The starting design is an antibody Fv whose heavy chain (HC) and light chain (LC) both rest against a bacterial target, PTS galactitol transporter subunit IIB.

Target sequence: MKQVLVACGAGIATSTVVNNAIEEIAKEHNIKVDIKQIKITEVGPYEDTADLLVTTAMTKKEYKFPVINARNFLTGIGIEETKQQILTELQK

Starting design: VH: QVQLVQSGAEVKKPGSSVKVSCKASGYTFSYSEVHWVRQAPGQGLEWMGEIDPINGDTNYNQRFKGRVTITADESTSTAYMELSSLRSEDTAVYYCARFDFEKAVPLDIWGQGTLVTVSS VL: DIVMTQTPLSLSVTPGQPASISCRSSQSLLIRFGLTFLHWYLQKPGQSPQLLIYEVSNRFSGVPDRFSGSGSGTDFTLKISRVEAEDVGVYYCMQASPSSSTFGQGTKLEIK

The two are predicted to dock like this:
């Protein structure tokens, strides 16, 4: 089971949008995921256990796991490309 | 004060290129996308494309794909839109506008517009 | 591309009276994560566009509460409960889709 971190810069509502998108993708492909909604500053404790970070609060910091830019879920433009990136990481 | 300030008006010949700048101030440039929208004289608004300045990712209106290039320079907080192979139909006011990722608010701040006139 | 059709293209309103502007999309906008990326802008004479309403019904900061947005699927409406002289300009709806954004053709509001 993959552990996915969701970190967004502004408010719980933004994280909920991204969380719901990941759940929808996982459900459509029968993948079980463990999603943790966190602040971008809280990623450190998860570095050894997380498999993926999906975030609208992009930084240039490198992590032990892939980082996917989720800003397209907020704009509505380019969503399918971002969905495919997430799916690819969930299927590894 | 949050604002987008664009470069000045330009007169171009058909077949040439134009590059319009859009300088951001009063906010953290990487926390927003920059979108480009044009308006031909007496016409409505037409979306051209956008860029996420944190990684340079772009999306373009298919009608401009191959003629429009959008770039950003984070060190100067400036976005650029370049339109090549200009035609008289490209005569328009070109606007930049931001998408604020902190509040998830679409195109809340617009530049003043840049008139580009294409004539022989 | 999703085509956005506004009606009417022009309207003339007596001050203090309501106004209603319709925006219809060529495809449903409802299906993306429970959000609908449908926005409304006003371009006053000689000015850049300004945001009024985002995601169907959210009023942008500083926009008077006489402005409201509603709708779902393919049919969306901007209402002005009591038109004032400062409301003159061209109103645009805009949608965001996976491939691009598109604007409606605009609705010119005038005071008669």
């Amino acid at each position: 089971m993959k552990q996915v971190l969701v970190a967004c810069g502004a408010g719980i509502a933004t994280s909920t949008v991204v969380n719901n998108a990941i759940e929808e993708i996982a459900k459509e492909h029968n993948i079980k995921v463990d999603i943790k909604q966190i602040k971008i500053t809280e990623v450190g404790p998860y570095e050894d256990t997380a498999d993926l970070l999906v975030t609208t609060a992009m930084t240039k910091k490198e992590y032990k796991f892939p980082v996917i830019n989720a800003r397209n879920f907020l704009t509505g433009i380019g969503i399918e490309e971002t969905k495919q990136q997430i799916l690819t990481e969930l299927q590894k | 004060q949050v604002q987008l300030v664009q470069s000045g008006a330009e007169v171009k010949k058909p077949g040439s290129s134009v590059k319009v700048s859009c300088k951001a101030s009063g906010y953290t440039f990487s926390y927003s996308e920059v979108h480009w929208v044009r308006q031909a004289p007496g016409q409505g608004l037409e979306w051209m494309g956008e860029i996420d300045p944190i990684n340079g990712d772009t999306n373009y209106n298919q009608r401009f794909k191959g003629r429009v290039t959008i770039t950003a320079d984070e060190s100067t907080s400036t976005a650029y839109m370049e339109l090549s192979s200009l035609r008289s139909e490209d005569t328009a006011v070109y606007y930049c506008a931001r998408f604020d990722f902190e509040k998830a608010v679409p195109l809340d701040i617009w530049g003043q517009g840049t008139l580009v006139t294409v004539s022989s | 591309d999703i085509v956005m059709t506004q009606t009417p293209l022009s309207l003339s309103v007596t001050p203090g009276q309501p106004a209603s502007i319709s925006c219809r999309s060529s495809q449903s906008l409802l299906i993306r994560f429970g959000l609908t990326f449908l926005h409304w802008y006003l371009q006053k004479p000689g000015q850049s566009p300004q945001l009024l309403i985002y995601e169907v019904s959210n009023r942008f900061s500083g926009v008077p509460d006489r402005f409201s947005g509603s709708g779902s699927g393919t049919d969306f409406t901007l209402k002005i409960s009591r038109v004032e002289a400062e409301d003159v300009g061209v109103y645009y709806c805009m949608q965001a889709s996976p491939s691009s954004s598109t604007f409606g053709q605009g609705t010119k509001l005038e005071i008669k």

Numbering runs sequentially along each chain and follows no antibody scheme. Binder residues carry HC or LC, and all others belong to the target. Every structure, and every gain, loss or tie in binding, is a computational estimate rather than a measurement.

The binder gathers around the target stretch from Phe73 to Ile79, covering it largely with aromatic side chains. On one side, HC Asp52 and HC Glu74 form salt bridges with Arg71 and Lys60. On the other, CDR-L1 reaches the helix bearing Val17 and Glu24. Each step mutates the baseline, the best design so far.

## Step 1: LC 37

LC Phe37, in CDR-L1, lies against Leu74, Thr75 and Gly76. Is LC Phe37Tyr likely to make the binder stickier toward the target?

Result: Yes, it is predicted to be stickier, and it becomes the baseline. Tyrosine hydrogen-bonds to the Phe73 backbone and contacts Thr75, Gly76 and Ile79, while LC Arg32 gains a salt bridge with Glu24. The hydroxyl probably adds a polar anchor without sacrificing the ring.

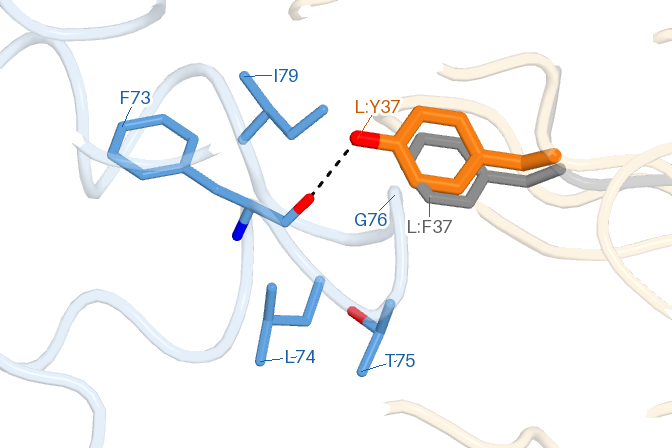
LC Phe37Tyr, with the old side chain gray, the new one orange, and target residues including Phe73 and Ile79 blue. Throughout, dashed lines are the polar contacts of just the one model drawn; the text follows the consensus of the predictions, so the two can differ.

## Step 2: HC 52, LC 97

HC Asp52, in CDR-H2, hydrogen-bonds to Asn69 and pairs with Arg71. LC Ser97, in CDR-L3, grazes Gly76 through Gly78. Weaker or stronger: the binder with HC Asp52Thr and LC Ser97Ala?

Result: Much weaker, by prediction, with no reliable bound structure. Threonine cannot form the salt bridge, a plausible cause, though neither mutation is tested alone.

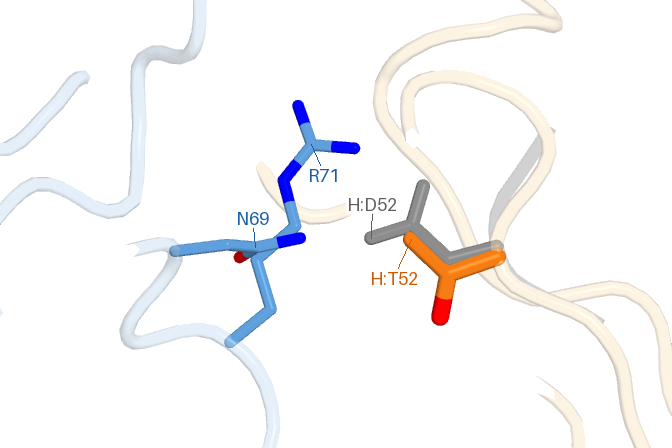
HC Asp52Thr overlaid on the earlier pose, near Asn69 and Arg71.

## Step 3: LC 96

LC Ala96, in CDR-L3, sits against Gly76 and Ile77. How is binding affected by LC Ala96Thr?

Result: Very negatively, in the prediction. The binder cannot be placed with confidence. Threonine's branched, polar side chain probably fits poorly so close to the target loop.

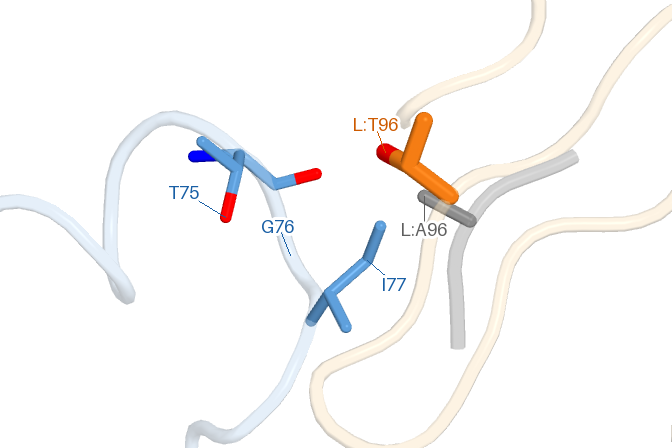
LC Ala96Thr overlaid on the earlier pose, near Gly76 and Ile77.

## Step 4: LC 37

LC Tyr37 bonds to the Phe73 backbone and touches Thr75, Gly76 and Ile79. Can you tell whether LC Tyr37Ser improves or worsens binding?

Result: It greatly worsens predicted binding, and no trustworthy complex emerges. Serine keeps a hydroxyl but presumably lacks both the reach and the packing surface of the ring.

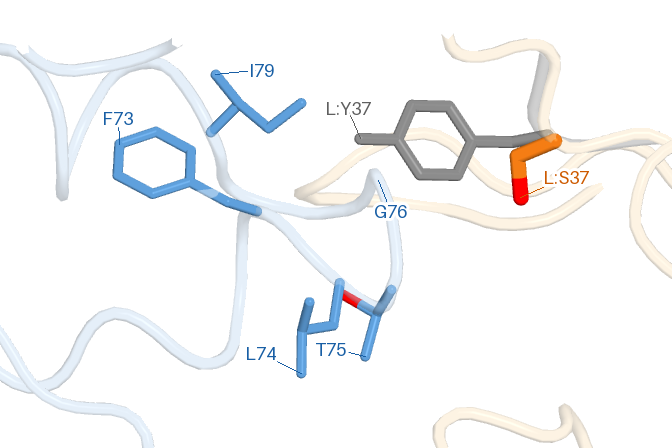
LC Tyr37Ser overlaid on the earlier pose, near Phe73 and Ile79.

## Step 5: HC 99, LC 100

HC Phe99, in CDR-H3, covers Leu74 and Thr75, while LC Ser100 brushes Ile77. Can you determine whether binding rises after HC Phe99Tyr and LC Ser100Trp?

Result: No, computed binding falls sharply, and the binder's placement is uncertain. A buried hydroxyl or the bulky tryptophan could be responsible.

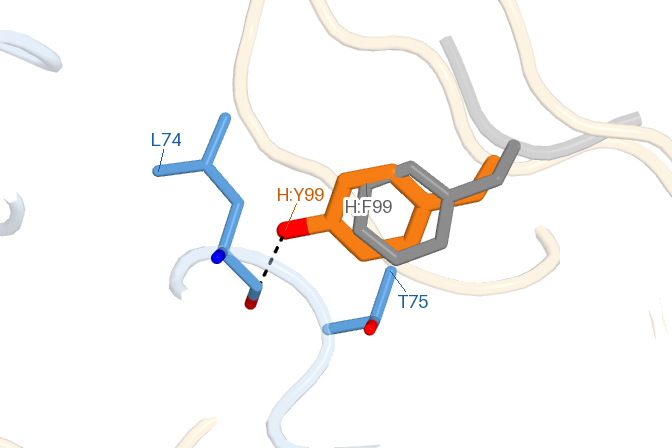
HC Phe99Tyr beside Leu74 and Thr75.

## Step 6: HC 31, LC 37

HC Tyr31, in CDR-H1, only just reaches Arg71, and LC Tyr37 holds the Phe73 backbone. Are HC Tyr31Lys and LC Tyr37Asn likely to make the binder stickier?

Result: No, it is predicted to be far less sticky, with no dependable pose. Losing the LC ring may suffice, as in step 4, although lysine could also repel Arg71.

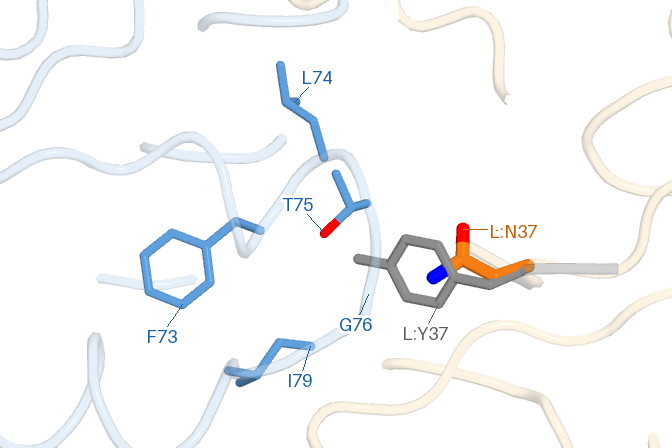
LC Tyr37Asn overlaid on the earlier pose, near Phe73 and Thr75.

## Step 7: HC 101, HC 102

In CDR-H3, HC Phe101 rests on Arg71, Leu74 and Thr75, and HC Glu102 shares a backbone hydrogen bond with Ala10. Weaker or stronger: the binder with HC Phe101Glu and HC Glu102Asp?

Result: Far weaker, as modelled, with no clear bound arrangement. Putting a charge where a ring meets Leu74 seems costly, but the shorter neighbouring acid may contribute.

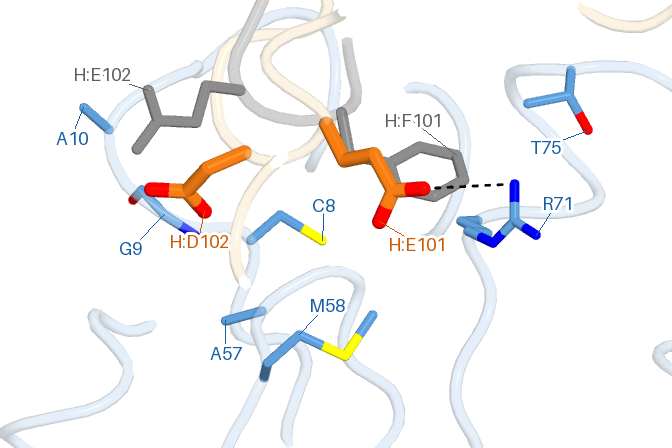
HC Phe101Glu and HC Glu102Asp near Ala10, Arg71 and Thr75.

## Step 8: HC 50, LC 96

HC Glu50, in CDR-H2, skims Ile77, and LC Ala96 meets Gly76 and Ile77. How is binding affected by HC Glu50Val and LC Ala96His?

Result: Negatively, by a large predicted margin. No contacts can be assigned reliably. Crowding by histidine would agree with step 3, though valine's share is unknown.

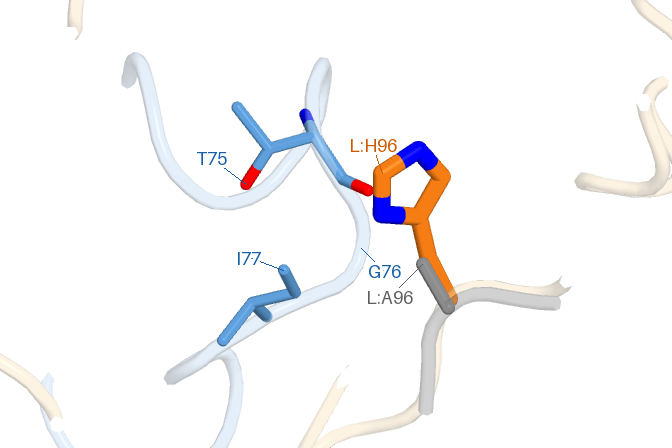
LC Ala96His overlaid on the earlier pose, near Gly76 and Ile77.

## Step 9: HC 101, HC 104

HC Phe101 contacts Arg71, Leu74 and Thr75, and HC Ala104 also touches Leu74. Can you tell whether HC Phe101Tyr with HC Ala104Leu improves or worsens binding?

Result: The pair markedly worsens computed binding, leaving no convincing complex. Both side chains grow, so they may overfill the space around Leu74.

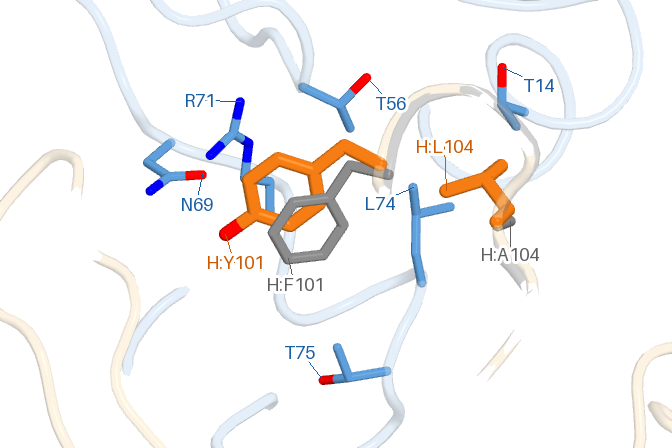
HC Phe101Tyr and HC Ala104Leu overlaid on the earlier pose, near Arg71 and Leu74.

## Step 10: HC 31, LC 98

HC Tyr31 grazes Arg71, and LC Pro98, in CDR-L3, hydrogen-bonds backbone to backbone with Gly78. Does binding rise after HC Tyr31Asp and LC Pro98Lys?

Result: Yes, predicted binding rises, and both mutations join the baseline. The two positions keep their contacts. Elsewhere, LC Arg32 gains a salt bridge with Glu80, HC Glu102 settles against Ala10, and HC Phe101 leaves Leu74. Aspartate near Arg71 and lysine near Glu80 may improve the charge match, but the direct contacts do not explain the gain.

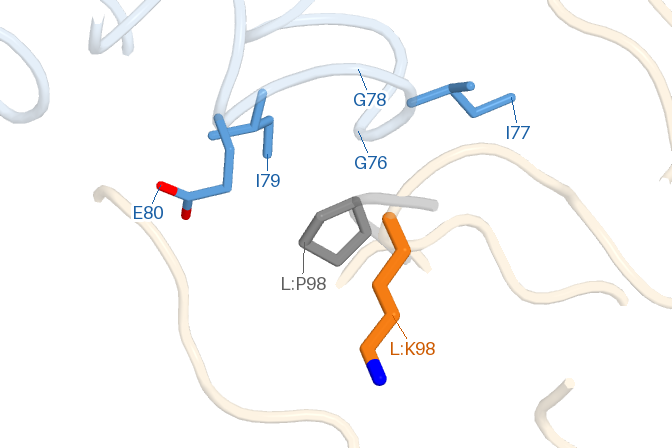
LC Pro98Lys near Gly78 and Glu80.

## Step 11: HC 50, HC 103

HC Glu50 lightly touches Ile77, while HC Lys103 has no lasting target contact. Are HC Glu50Tyr and HC Lys103Asn likely to make the binder stickier?

Result: No, predicted binding is about unchanged, so the baseline stays. The new tyrosine leans on Ile77, and the asparagine remains unengaged. HC Asn59 loses its own Ile77 contact, among other shifts, so gains and losses may cancel.

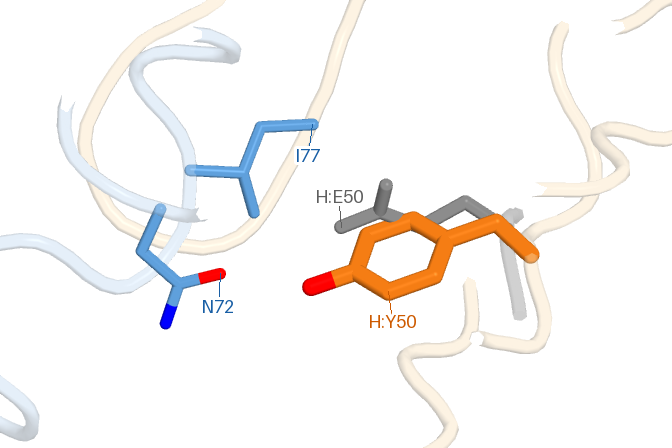
HC Glu50Tyr near Asn72 and Ile77.

## Step 12: LC 33, LC 96

LC Phe33, in CDR-L1, spans Val17, Asn20, Ala21, Glu24, Phe73 and Ile79, with a backbone hydrogen bond to Asn20. LC Ala96 touches Ile77. Weaker or stronger: the binder with LC Phe33Leu and LC Ala96Trp?

Result: Much weaker in the prediction, with no secure placement. Tryptophan is probably too large for alanine's niche, and leucine may cover less of the helix.

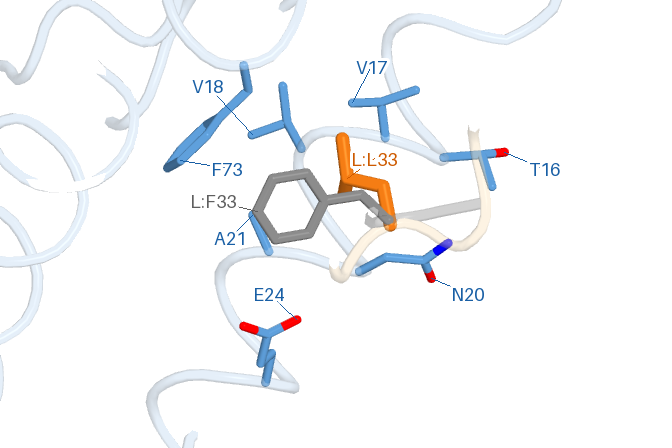
LC Phe33Leu overlaid on the earlier pose, near Val17, Asn20 and Glu24.

## Step 13: HC 101, HC 103

HC Phe101 now rests on Arg71 and Thr75, and HC Lys103 has no steady target partner. How is binding affected by HC Phe101Trp and HC Lys103Thr?

Result: Very negatively, as computed, and the pose is unresolved. Since HC Lys103 changes without evident cost in step 11, the enlarged ring is the likelier cause.

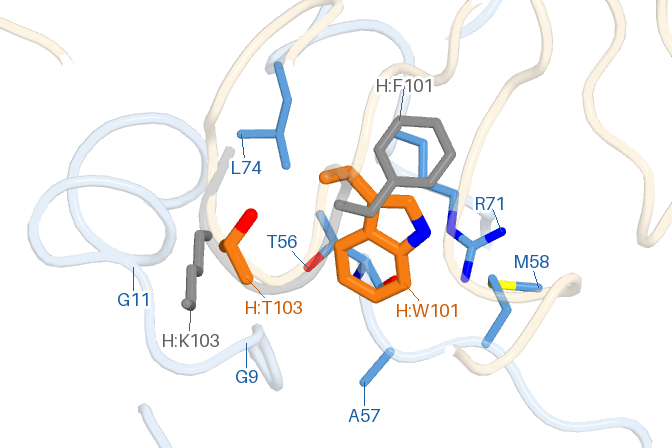
HC Phe101Trp and HC Lys103Thr overlaid on the earlier pose, near Met58, Arg71 and Leu74.

## Step 14: LC 33, LC 35

LC Phe33 links the Val17 helix to Phe73 and Ile79, and LC Leu35 touches Val17. Can you tell whether LC Phe33Thr with LC Leu35Met improves or worsens binding?

Result: The pair worsens predicted binding. Both new residues contact only Val17. Among other shifts, LC Arg32 trades Glu80 for Glu28 and leaves Lys83. Losing the ring's broad coverage probably matters most.

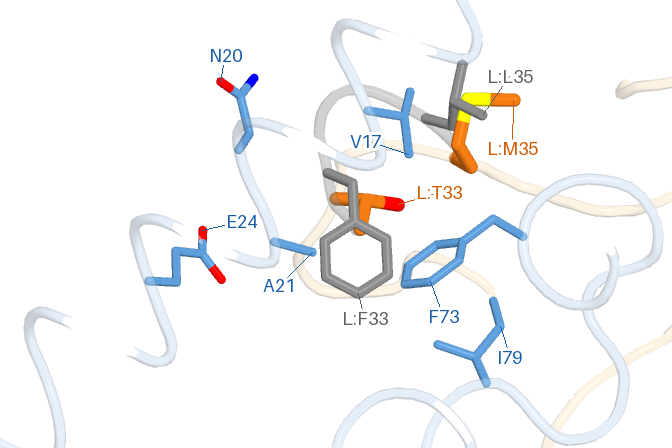
LC Phe33Thr and LC Leu35Met near Val17, Glu24 and Phe73.

## Step 15: LC 37

LC Tyr37 bonds to the Phe73 backbone and nestles among Phe73, Thr75, Gly76 and Ile79. Can you determine whether binding rises after LC Tyr37Trp?

Result: No, modelled binding falls steeply. Tryptophan gives up all those contacts for Val17, and LC Arg32 loses Glu80. The double ring apparently cannot occupy tyrosine's site.

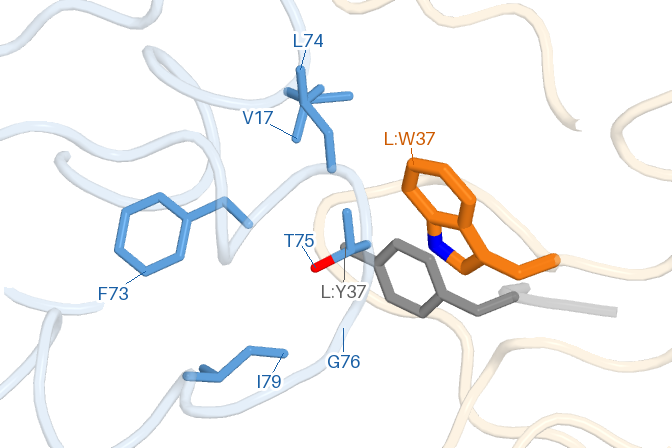
LC Tyr37Trp near Val17, Phe73 and Ile79.

## Step 16: LC 35, LC 96

LC Leu35 lies on Val17, and LC Ala96 on Ile77. Are LC Leu35Tyr and LC Ala96Leu likely to make the binder stickier?

Result: No, it is expected to be far less sticky. Both positions keep their partners, so contacts do not explain the drop. Strain from enlarging LC Ala96 would fit the earlier steps.

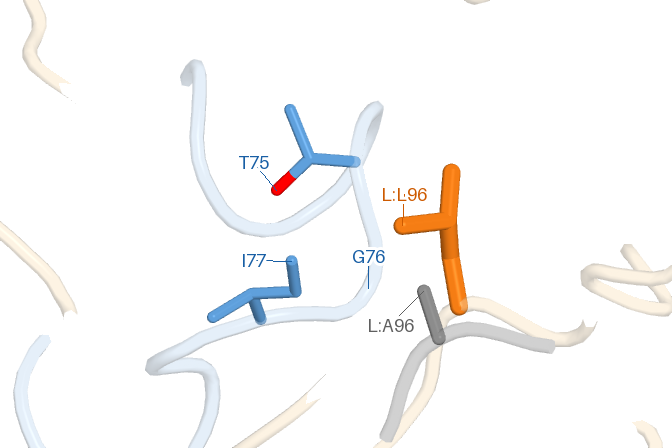
LC Ala96Leu beside Thr75, Gly76 and Ile77.

## Step 17: LC 34, LC 101

LC Gly34, in CDR-L1, makes no consistent target contact, and LC Ser101, in CDR-L3, brushes Ile77. Weaker or stronger: the binder with LC Gly34Leu and LC Ser101Ala?

Result: Stronger, by prediction, and both mutations are kept. Leucine reaches Phe73 and Ile79, while alanine still only brushes Ile77. HC Phe101 and LC Tyr37 pick up Leu74, HC Glu102 loses its packing with Ala10, and LC Arg32 leaves both Glu80 and the like-charged Lys83. Filling a hydrophobic gap is the likely benefit, though leucine is not tested alone.

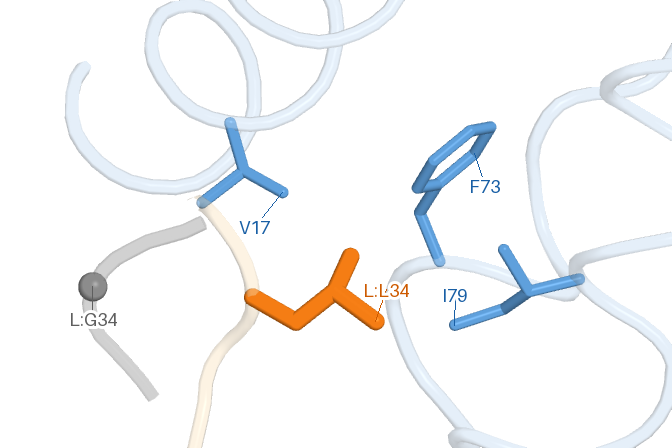
LC Gly34Leu near Val17, Phe73 and Ile79, with the earlier binder overlaid on the new pose.

## What the target wants

The best design overall carries HC Tyr31Asp, LC Gly34Leu, LC Phe37Tyr, LC Pro98Lys and LC Ser101Ala. It is predicted to bind far better than the start, with a confidently modelled interface.

Final design: VH: QVQLVQSGAEVKKPGSSVKVSCKASGYTFSDSEVHWVRQAPGQGLEWMGEIDPINGDTNYNQRFKGRVTITADESTSTAYMELSSLRSEDTAVYYCARFDFEKAVPLDIWGQGTLVTVSS VL: DIVMTQTPLSLSVTPGQPASISCRSSQSLLIRFLLTYLHWYLQKPGQSPQLLIYEVSNRFSGVPDRFSGSGSGTDFTLKISRVEAEDVGVYYCMQASKSSATFGQGTKLEIK

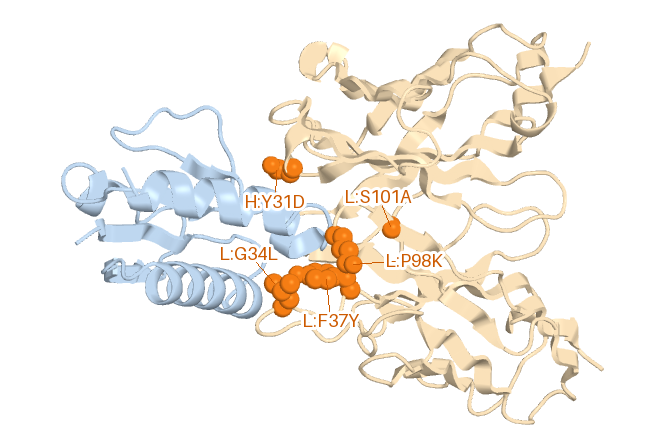
The whole final complex, with the target pale blue, the binder pale orange and side chains that differ from the start as orange spheres.

The predictions favor close hydrophobic coverage of Phe73 through Ile79. Tyrosine is the best residue tried at LC 37, combining a single ring with a hydrogen bond to the target backbone. Around it, the favored design has leucine at LC 34, phenylalanines at HC 99 and HC 101, and a small alanine at LC 96, which shares Ile77 with HC Trp47 and HC Asn59. LC Phe33 and LC Leu35 cover the neighbouring helix. Complementary charges line the edges: HC Asp52 with Arg71, HC Glu74 with Lys60, and LC Arg32 with Glu24.

The predictions most clearly disfavor serine or tryptophan at LC 37 and threonine at LC 96, and every other variant enlarging LC Ala96 also fares badly. Replacing HC Asp52, HC Phe99, HC Phe101 or LC Phe33 looks risky too, although that evidence comes only from paired mutations.